A phenylalanine on a strand, flanked by a leucine and a short loop, marks the binding site on this target, a bacterial DUF3293 domain-containing protein. The binder is a 92-residue minibinder. All structures and binding effects described here are computed predictions, not measurements.

Target sequence: MHPAYFKTQFLTQELVELWPQEFVIVTAYATTGTQWPLEQNEAADRRLESELRVRGGWLMRLTGFSPSTGHAEPGWAFEMLFEEACDLGLRYLQDAIYHVTGDELSVSFCDDRRKQIPVGSFRERLHP

Starting binder, the first lead: MKPVYLSPTRNFIFRGLARYYLEQQAAARRESGENPISPAETERLLRRLESATDDEIAEFLIGRPTPSYDDITRAAYAFAASLIERFDAARR

Predicted starting complex, target first:
Amino acid sequence: MHPAYFKTQFLTQELVELWPQEFVIVTAYATTGTQWPLEQNEAADRRLESELRVRGGWLMRLTGFSPSTGHAEPGWAFEMLFEEACDLGLRYLQDAIYHVTGDELSVSFCDDRRKQIPVGSFRERLHP
Amino acid sequence: MKPVYLSPTRNFIFRGLARYYLEQQAAARRESGENPISPAETERLLRRLESATDDEIAEFLIGRPTPSYDDITRAAYAFAASLIERFDAARR
Repeated sequence: MHPAYFKTQFLTQELVELWPQEFVIVTAYATTGTQWPLEQNEAADRRLESELRVRGGWLMRLTGFSPSTGHAEPGWAFEMLFEEACDLGLRYLQDAIYHVTGDELSVSFCDDRRKQIPVGSFRERLHP
Repeated sequence: MKPVYLSPTRNFIFRGLARYYLEQQAAARRESGENPISPAETERLLRRLESATDDEIAEFLIGRPTPSYDDITRAAYAFAASLIERFDAARR
């Protein structure tokens, strides 16, 4: 697992009074080590947003960023079971997704290596 | 309209997004061969970007008093594009 996944911080656009007990964080932007044109990233992000809104349920804009470089990728936080989220990640060509239970943040590969690998406190990594 | 100052975290993200865009543009020019930006020139542009002041950044957010992530992204890309534009003009 690339070390950057363990250092990722999150920027929230809105003040969230209550986070669900269990949710996932997924981006549609190109994975680490691959660079897409801006338009391709944005189109994938709009496609993911549309799919999540059709599905319904709790949905928040949440942006992951590197505390060392400032590199940031917009994403979404939403309620979905771990296995479903990994399958979704594969459809959007992602190497990994995040999963949160309570305050416990974990990261997982989306493919057959999938398993929840502990990262730490979600709240400590969350910025307004 | 007034300049809009970002929080320290959002300012840090703005700078990272601007760096991303600058690197993307330099790579694209190198691949196409059209008006290429050399590695040394890219490094100089990155140093100029790193020296950008909060005042300079705030000017790119005028009209967006509560900027969204998308507003920040667009402004960051515009800032990087302005540096490249000045670089192009200077070398002609």

Does changing binder isoleucine 13 to threonine strengthen, weaken or preserve binding? It weakens it greatly, by this prediction. Ile13, on helix 1, rests against target Leu11 and Phe65, while the threonine candidate cannot be placed reliably. A smaller, more polar side chain probably covers this hydrophobic patch poorly.

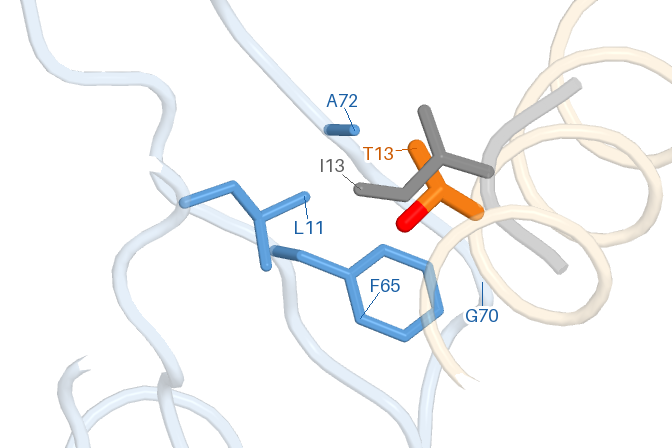
Isoleucine 13 to threonine, with the old side chain in gray, the new one in orange, and target Leu11, Phe65, Gly70 and Ala72 in blue. Dashes in these pictures mark polar contacts in a single prediction; the text counts only contacts that most of the models share.

Is a candidate with isoleucine 13 to leucine and proline 67 to serine a poorer binder than the current lead? Yes, it is predicted to be poorer. Binder Pro67 lies in a loop and only grazes target Gln13, whereas Ile13 sits on the hydrophobic patch. The candidate has no dependable pose, and this pair alone cannot show which mutation is responsible.

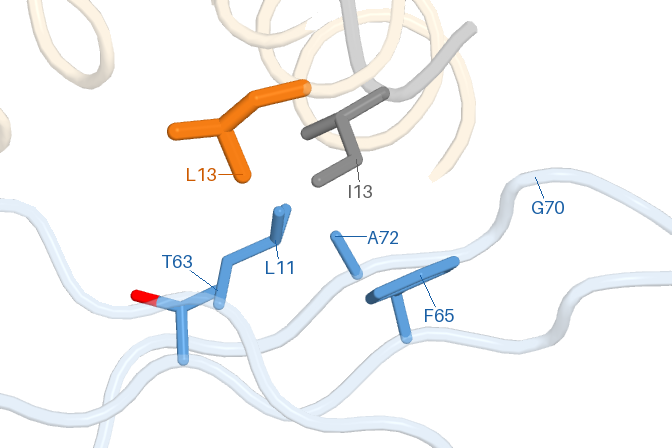
Isoleucine 13 to leucine, with target Leu11, Thr63, Phe65, Gly70 and Ala72.

In which direction do threonine 9 to tyrosine and arginine 74 to histidine together shift affinity? Downward; predicted affinity drops steeply. Thr9, on helix 1, contacts target Phe65 and His127, while Arg74, on helix 4, has no consistent partner in the lead. Tyrosine may be too bulky here, but the binding mode is uncertain and the two effects cannot be separated.

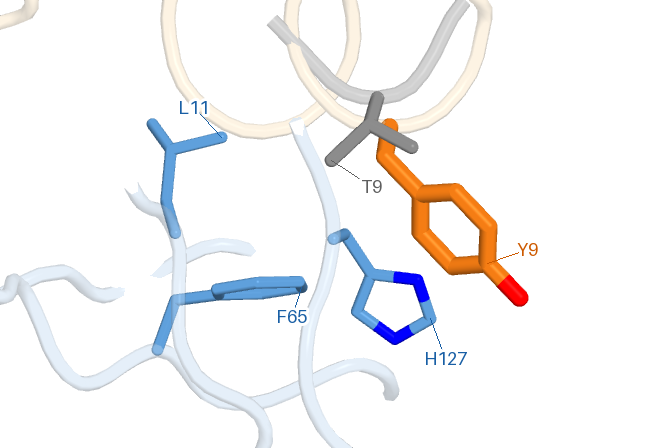
Threonine 9 to tyrosine, with target Leu11, Phe65 and His127.

Where does a candidate with isoleucine 13 to serine and tyrosine 20 to histidine stand relative to the current lead? Far behind in predicted binding. In the lead, Tyr20 on helix 1 hydrogen-bonds to target Asn41 and the Trp36 backbone, and leans on His71. No trustworthy complex emerges for the candidate. Histidine may fall short of those partners, and serine offers the hydrophobic patch little, so either could contribute.

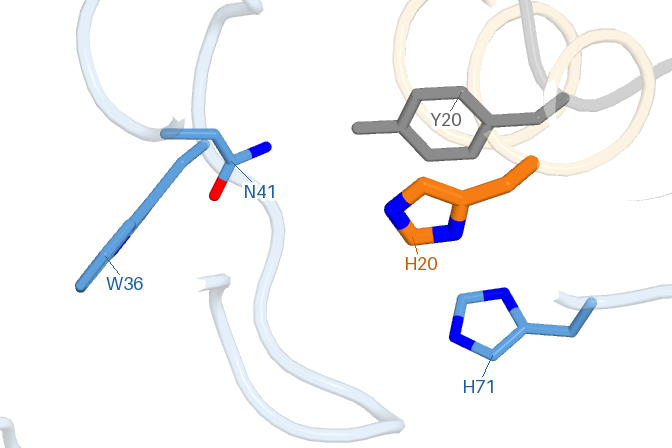
Tyrosine 20 to histidine, with target Trp36, Asn41 and His71.

Which binds more tightly, the current lead or a candidate with only isoleucine 13 to leucine? The lead is expected to. Leucine alone is enough to make the placement doubtful. Since it matches isoleucine in size and is similarly hydrophobic, the fit against target Leu11 and Phe65 seems to depend on where the side chain branches.

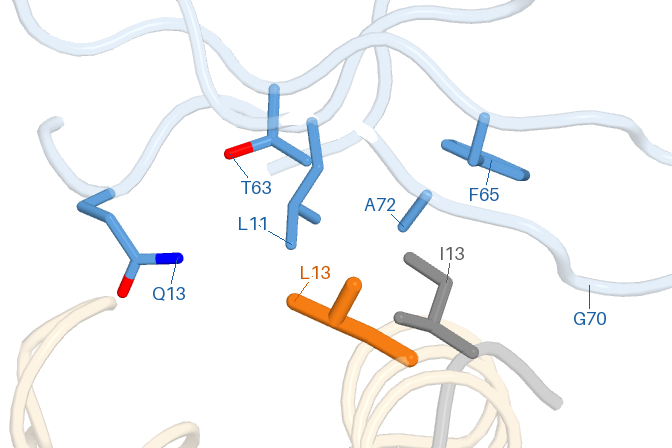
Isoleucine 13 to leucine, with target residues including Leu11, Gln13 and Phe65.

How do isoleucine 13 to asparagine and tyrosine 69 to serine alter the interaction? The modelled interaction is greatly diminished. Tyr69, on helix 4, lies against target Thr63 and Pro74, and its backbone hydrogen-bonds to Gln13. The candidate finds no convincing position. Serine removes the ring and asparagine brings a polar amide to the hydrophobic patch, so packing may suffer on both helices.

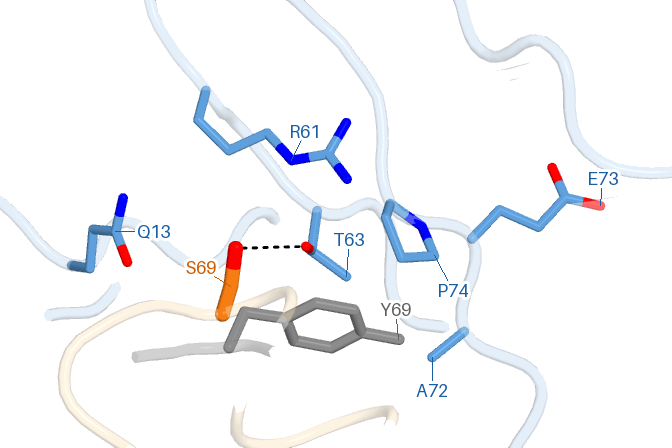
Tyrosine 69 to serine, with target residues including Gln13, Thr63 and Pro74.

Does threonine 9 to leucine strengthen, weaken or preserve binding? It strengthens it, by this prediction, and the candidate becomes the current lead. Leu9 touches the same target residues as Thr9, Phe65 and His127, and its larger nonpolar surface probably suits their rings better. The gain comes even though binder Arg10 loses its packing with target Leu11 and its hydrogen bond to the Thr12 backbone, and binder Phe12 loses target Ser68.

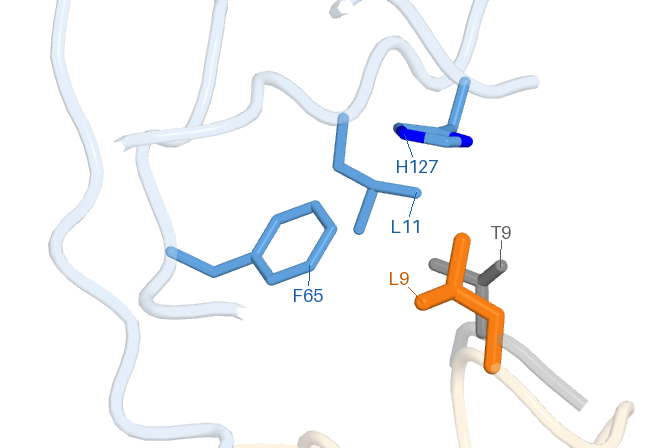
Threonine 9 to leucine, with target Leu11, Phe65 and His127.

Is a candidate with phenylalanine 12 to leucine a poorer binder than the current lead? Yes, it is predicted to be much poorer. Phe12, on helix 1, lies across the target's Pro67, Thr69 and Gly70, and with leucine the pose is unresolved. Hydrophobicity alone appears insufficient: this stretch of the target may need a broad, flat ring.

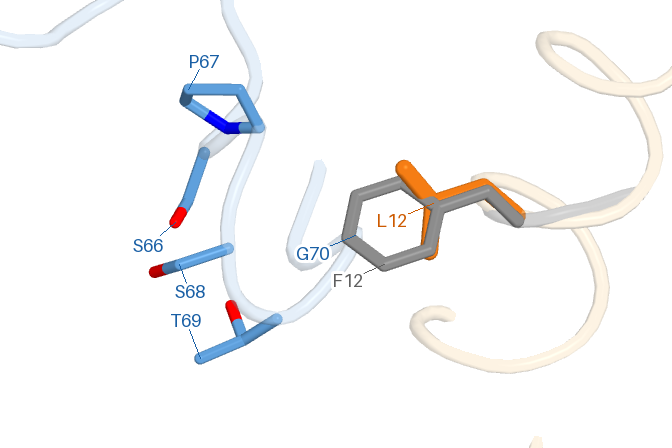
Phenylalanine 12 to leucine, with target Ser66 through Gly70.

Which way does affinity move with arginine 10 to valine and phenylalanine 12 to glutamine? Sharply downward, the computation suggests. In the lead, Arg10 on helix 1 only brushes target Leu11, Thr12, Gln13 and Pro128. Losing the Phe12 ring is therefore the likelier cause, although the candidate yields no reliable contacts and valine is not tested alone.

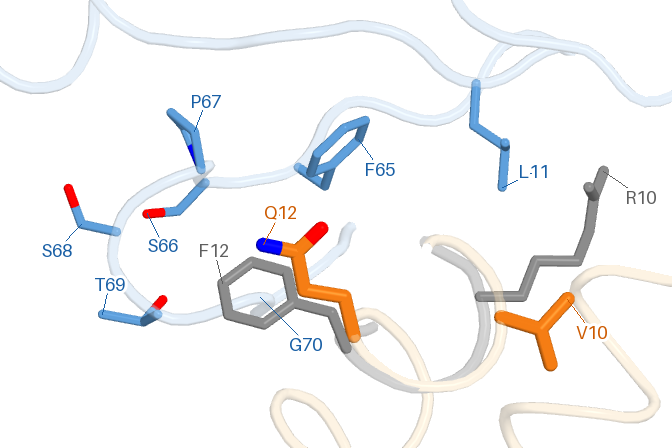
Arginine 10 to valine and phenylalanine 12 to glutamine, laid onto the earlier design's pose, with target Leu11 and Phe65 through Gly70.

Where do arginine 19 to leucine and aspartate 70 to tryptophan leave a candidate relative to the current lead? Behind it in predicted binding. Arg19, on helix 1, hydrogen-bonds to the backbone of target Thr69, but Leu19 has no lasting contact. Asp70, on helix 4, forms a salt bridge with target Arg61, whereas Trp70 merely skims Gln13, Glu14 and Arg61. Binder Arg10 regains its bond to target Thr12, apparently too little to repay two lost polar contacts.

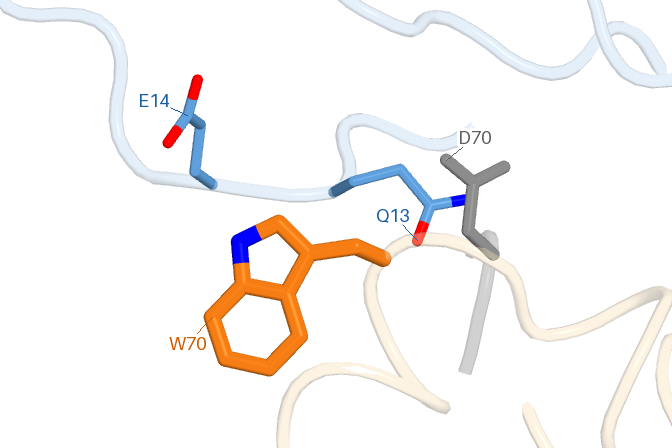
Aspartate 70 to tryptophan, with the old binder laid onto the new pose beside target Gln13 and Glu14.

Which binds more tightly, the current lead or a candidate with arginine 19 to asparagine and aspartate 70 to tryptophan? The candidate does, by a wide predicted margin, and both mutations are carried forward. Asn19 also gives up the bond to target Thr69, but Trp70 now settles among target Tyr29, Leu38, Asn41, Glu42, Asp45 and Pro74, and hydrogen-bonds to Asp45. An indole suits such a site, offering a wide surface and an NH donor. Binder Thr73 gains target Leu38, and binder Arg10 recovers target Leu11 and Thr12. The contacts do not explain why tryptophan sits this way with Asn19 but not with Leu19.

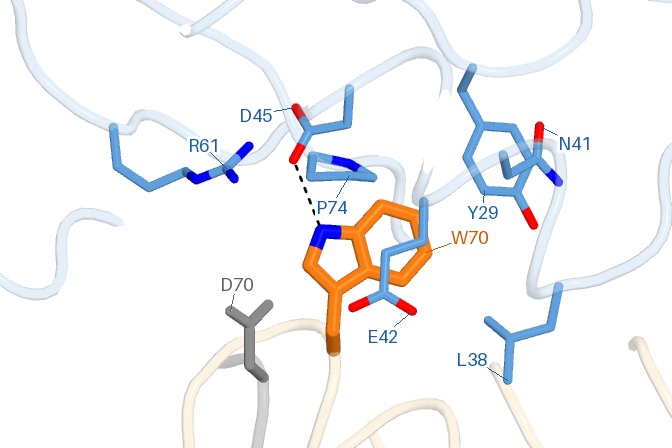
Aspartate 70 to tryptophan, with target residues including Tyr29, Leu38, Asp45 and Pro74.

How does tryptophan 70 to aspartate alter the interaction? It is greatly diminished in the model, so the lead keeps Trp70. Aspartate restores the salt bridge to target Arg61, and binder Tyr69 gains packing with target Gln13. However, the indole's contacts vanish, and binder Thr73 and Arg74 both leave target Leu38. This single mutation shows that tryptophan contributes strongly when Asn19 is present.

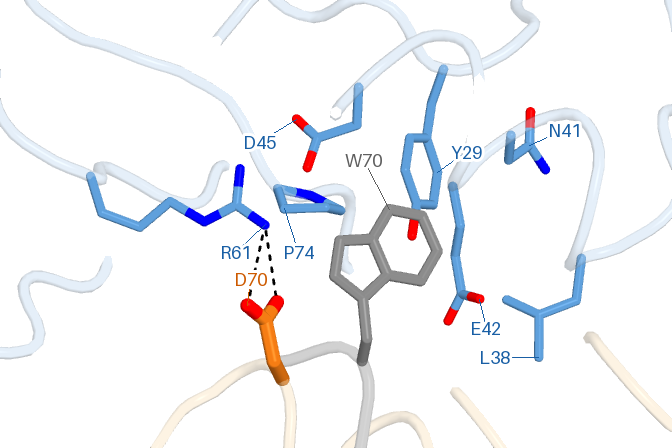
Tryptophan 70 to aspartate, with target residues including Leu38, Asp45 and Arg61.

Do phenylalanine 12 to glutamine and glutamine 24 to lysine strengthen, weaken or preserve binding? They are predicted to weaken it severely. Gln24, on helix 1, rests against target Gln35 in the lead, and the candidate cannot be positioned with any certainty. The result fits a need for the Phe12 ring, though the new charge at position 24 could add to the loss.

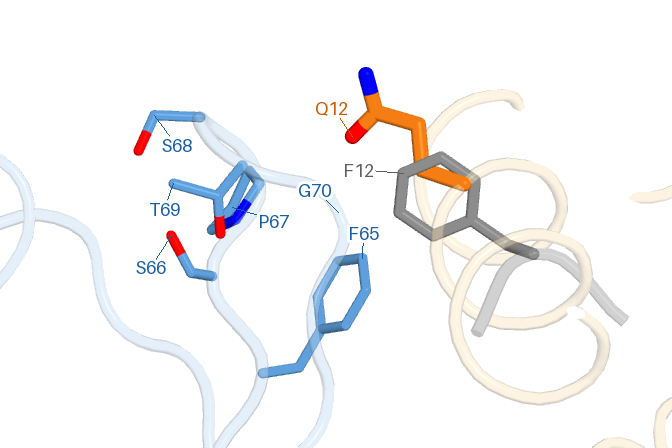
Phenylalanine 12 to glutamine, with target Phe65 through Gly70.

Is a candidate with arginine 74 to lysine a poorer binder than the current lead? Yes, it is expected to be poorer. In this lead, Arg74 lies against target Leu38 and forms a salt bridge with Glu42, which Lys74 hardly reaches. Nearby contacts shift both ways, with losses including binder Trp70 on target Asn41 and binder Thr73 on target Leu38. The charge is unchanged, so arginine's length and broad guanidinium group probably matter.

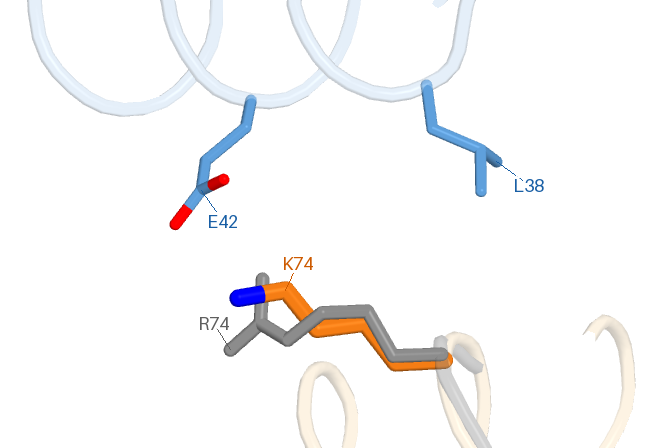
Arginine 74 to lysine, with target Leu38 and Glu42.

In which direction do leucine 17 to glutamine and tryptophan 70 to aspartate shift affinity? Upward; predicted affinity rises, and this candidate becomes the current lead. Leu17, on helix 1, scarcely meets target Gly70, His71 and Ala72. Gln17 fits against the latter two, and its amide hydrogen-bonds to His71 and the Ala72 backbone. Asp70 again trades the indole's contacts for target Arg61. Among other shifts, binder Ile13 gains target Leu11 and Gly70, while binder Arg10 loses target Leu11 and Thr12. Because the aspartate mutation alone is very costly, the credit goes to Gln17, which likely satisfies polar groups that leucine cannot.

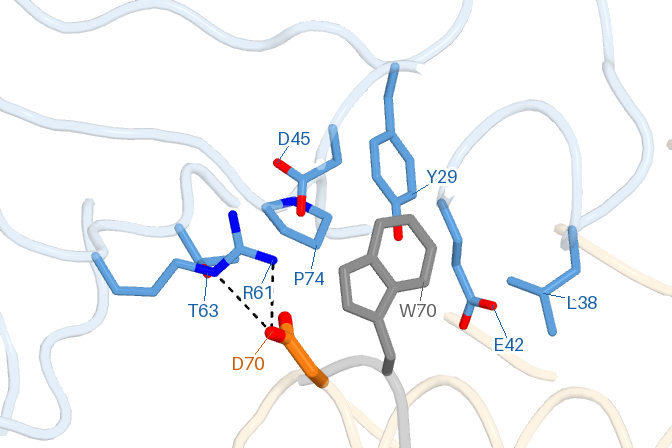
Tryptophan 70 to aspartate, with target residues including Tyr29, Asp45, Arg61 and Pro74.

Where does a candidate with phenylalanine 12 to asparagine stand relative to the current lead? Far behind, as computed. The lead's ring still covers target Pro67, Thr69 and Gly70, and without it no credible binding mode appears. A short polar amide presumably cannot replace that surface.

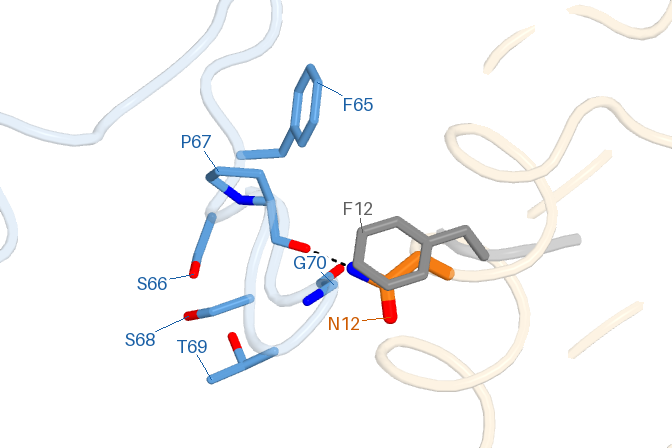
Phenylalanine 12 to asparagine, with target Phe65 through Gly70.

The best design overall carries threonine 9 to leucine, leucine 17 to glutamine and arginine 19 to asparagine, with position 70 back at its original aspartate. It is predicted to bind far better than the start, and its interface is modelled with confidence.

Its sequence: MKPVYLSPLRNFIFRGQANYYLEQQAAARRESGENPISPAETERLLRRLESATDDEIAEFLIGRPTPSYDDITRAAYAFAASLIERFDAARR

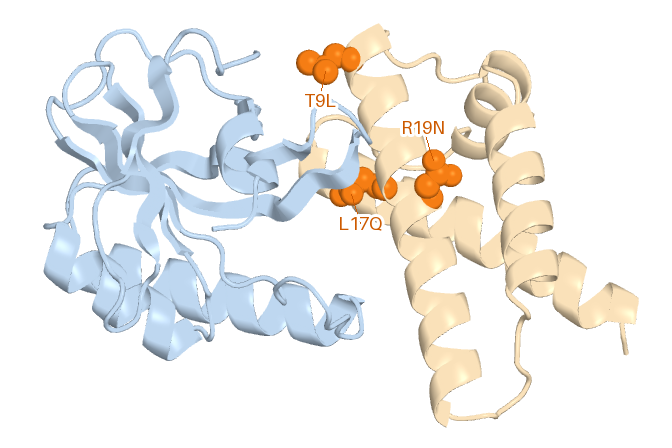
The whole final complex, with the target in pale blue, the binder in pale orange, and side chains that differ from the start as orange spheres.

The predictions favor a binder whose helix 1 presents closely fitted nonpolar side chains: Leu9 and Ile13 against target Leu11 and Phe65, and the Phe12 ring across target Pro67, Thr69 and Gly70. Further along, they favor the amide of Gln17 for hydrogen bonds to target His71 and Ala72. Binder Tyr20 and Gln24 extend the contact to target His71 and Gln35, though neither is tested alone, and Asn19 has no evident direct role.

On helix 4, they favor Arg74 reaching target Glu42, alongside binder Tyr69 on target Leu11 and binder Tyr77 on target Leu38. Position 70 can pair an aspartate with target Arg61 or seat a tryptophan near target Tyr29 and Asp45. Tryptophan is much preferred with Leu17 and Asn19 in the binder, but remains untested with Gln17. The changes to avoid, by these predictions, are polar or differently branched residues at position 13, loss of the aromatic ring at position 12, and shortening Arg74 to lysine.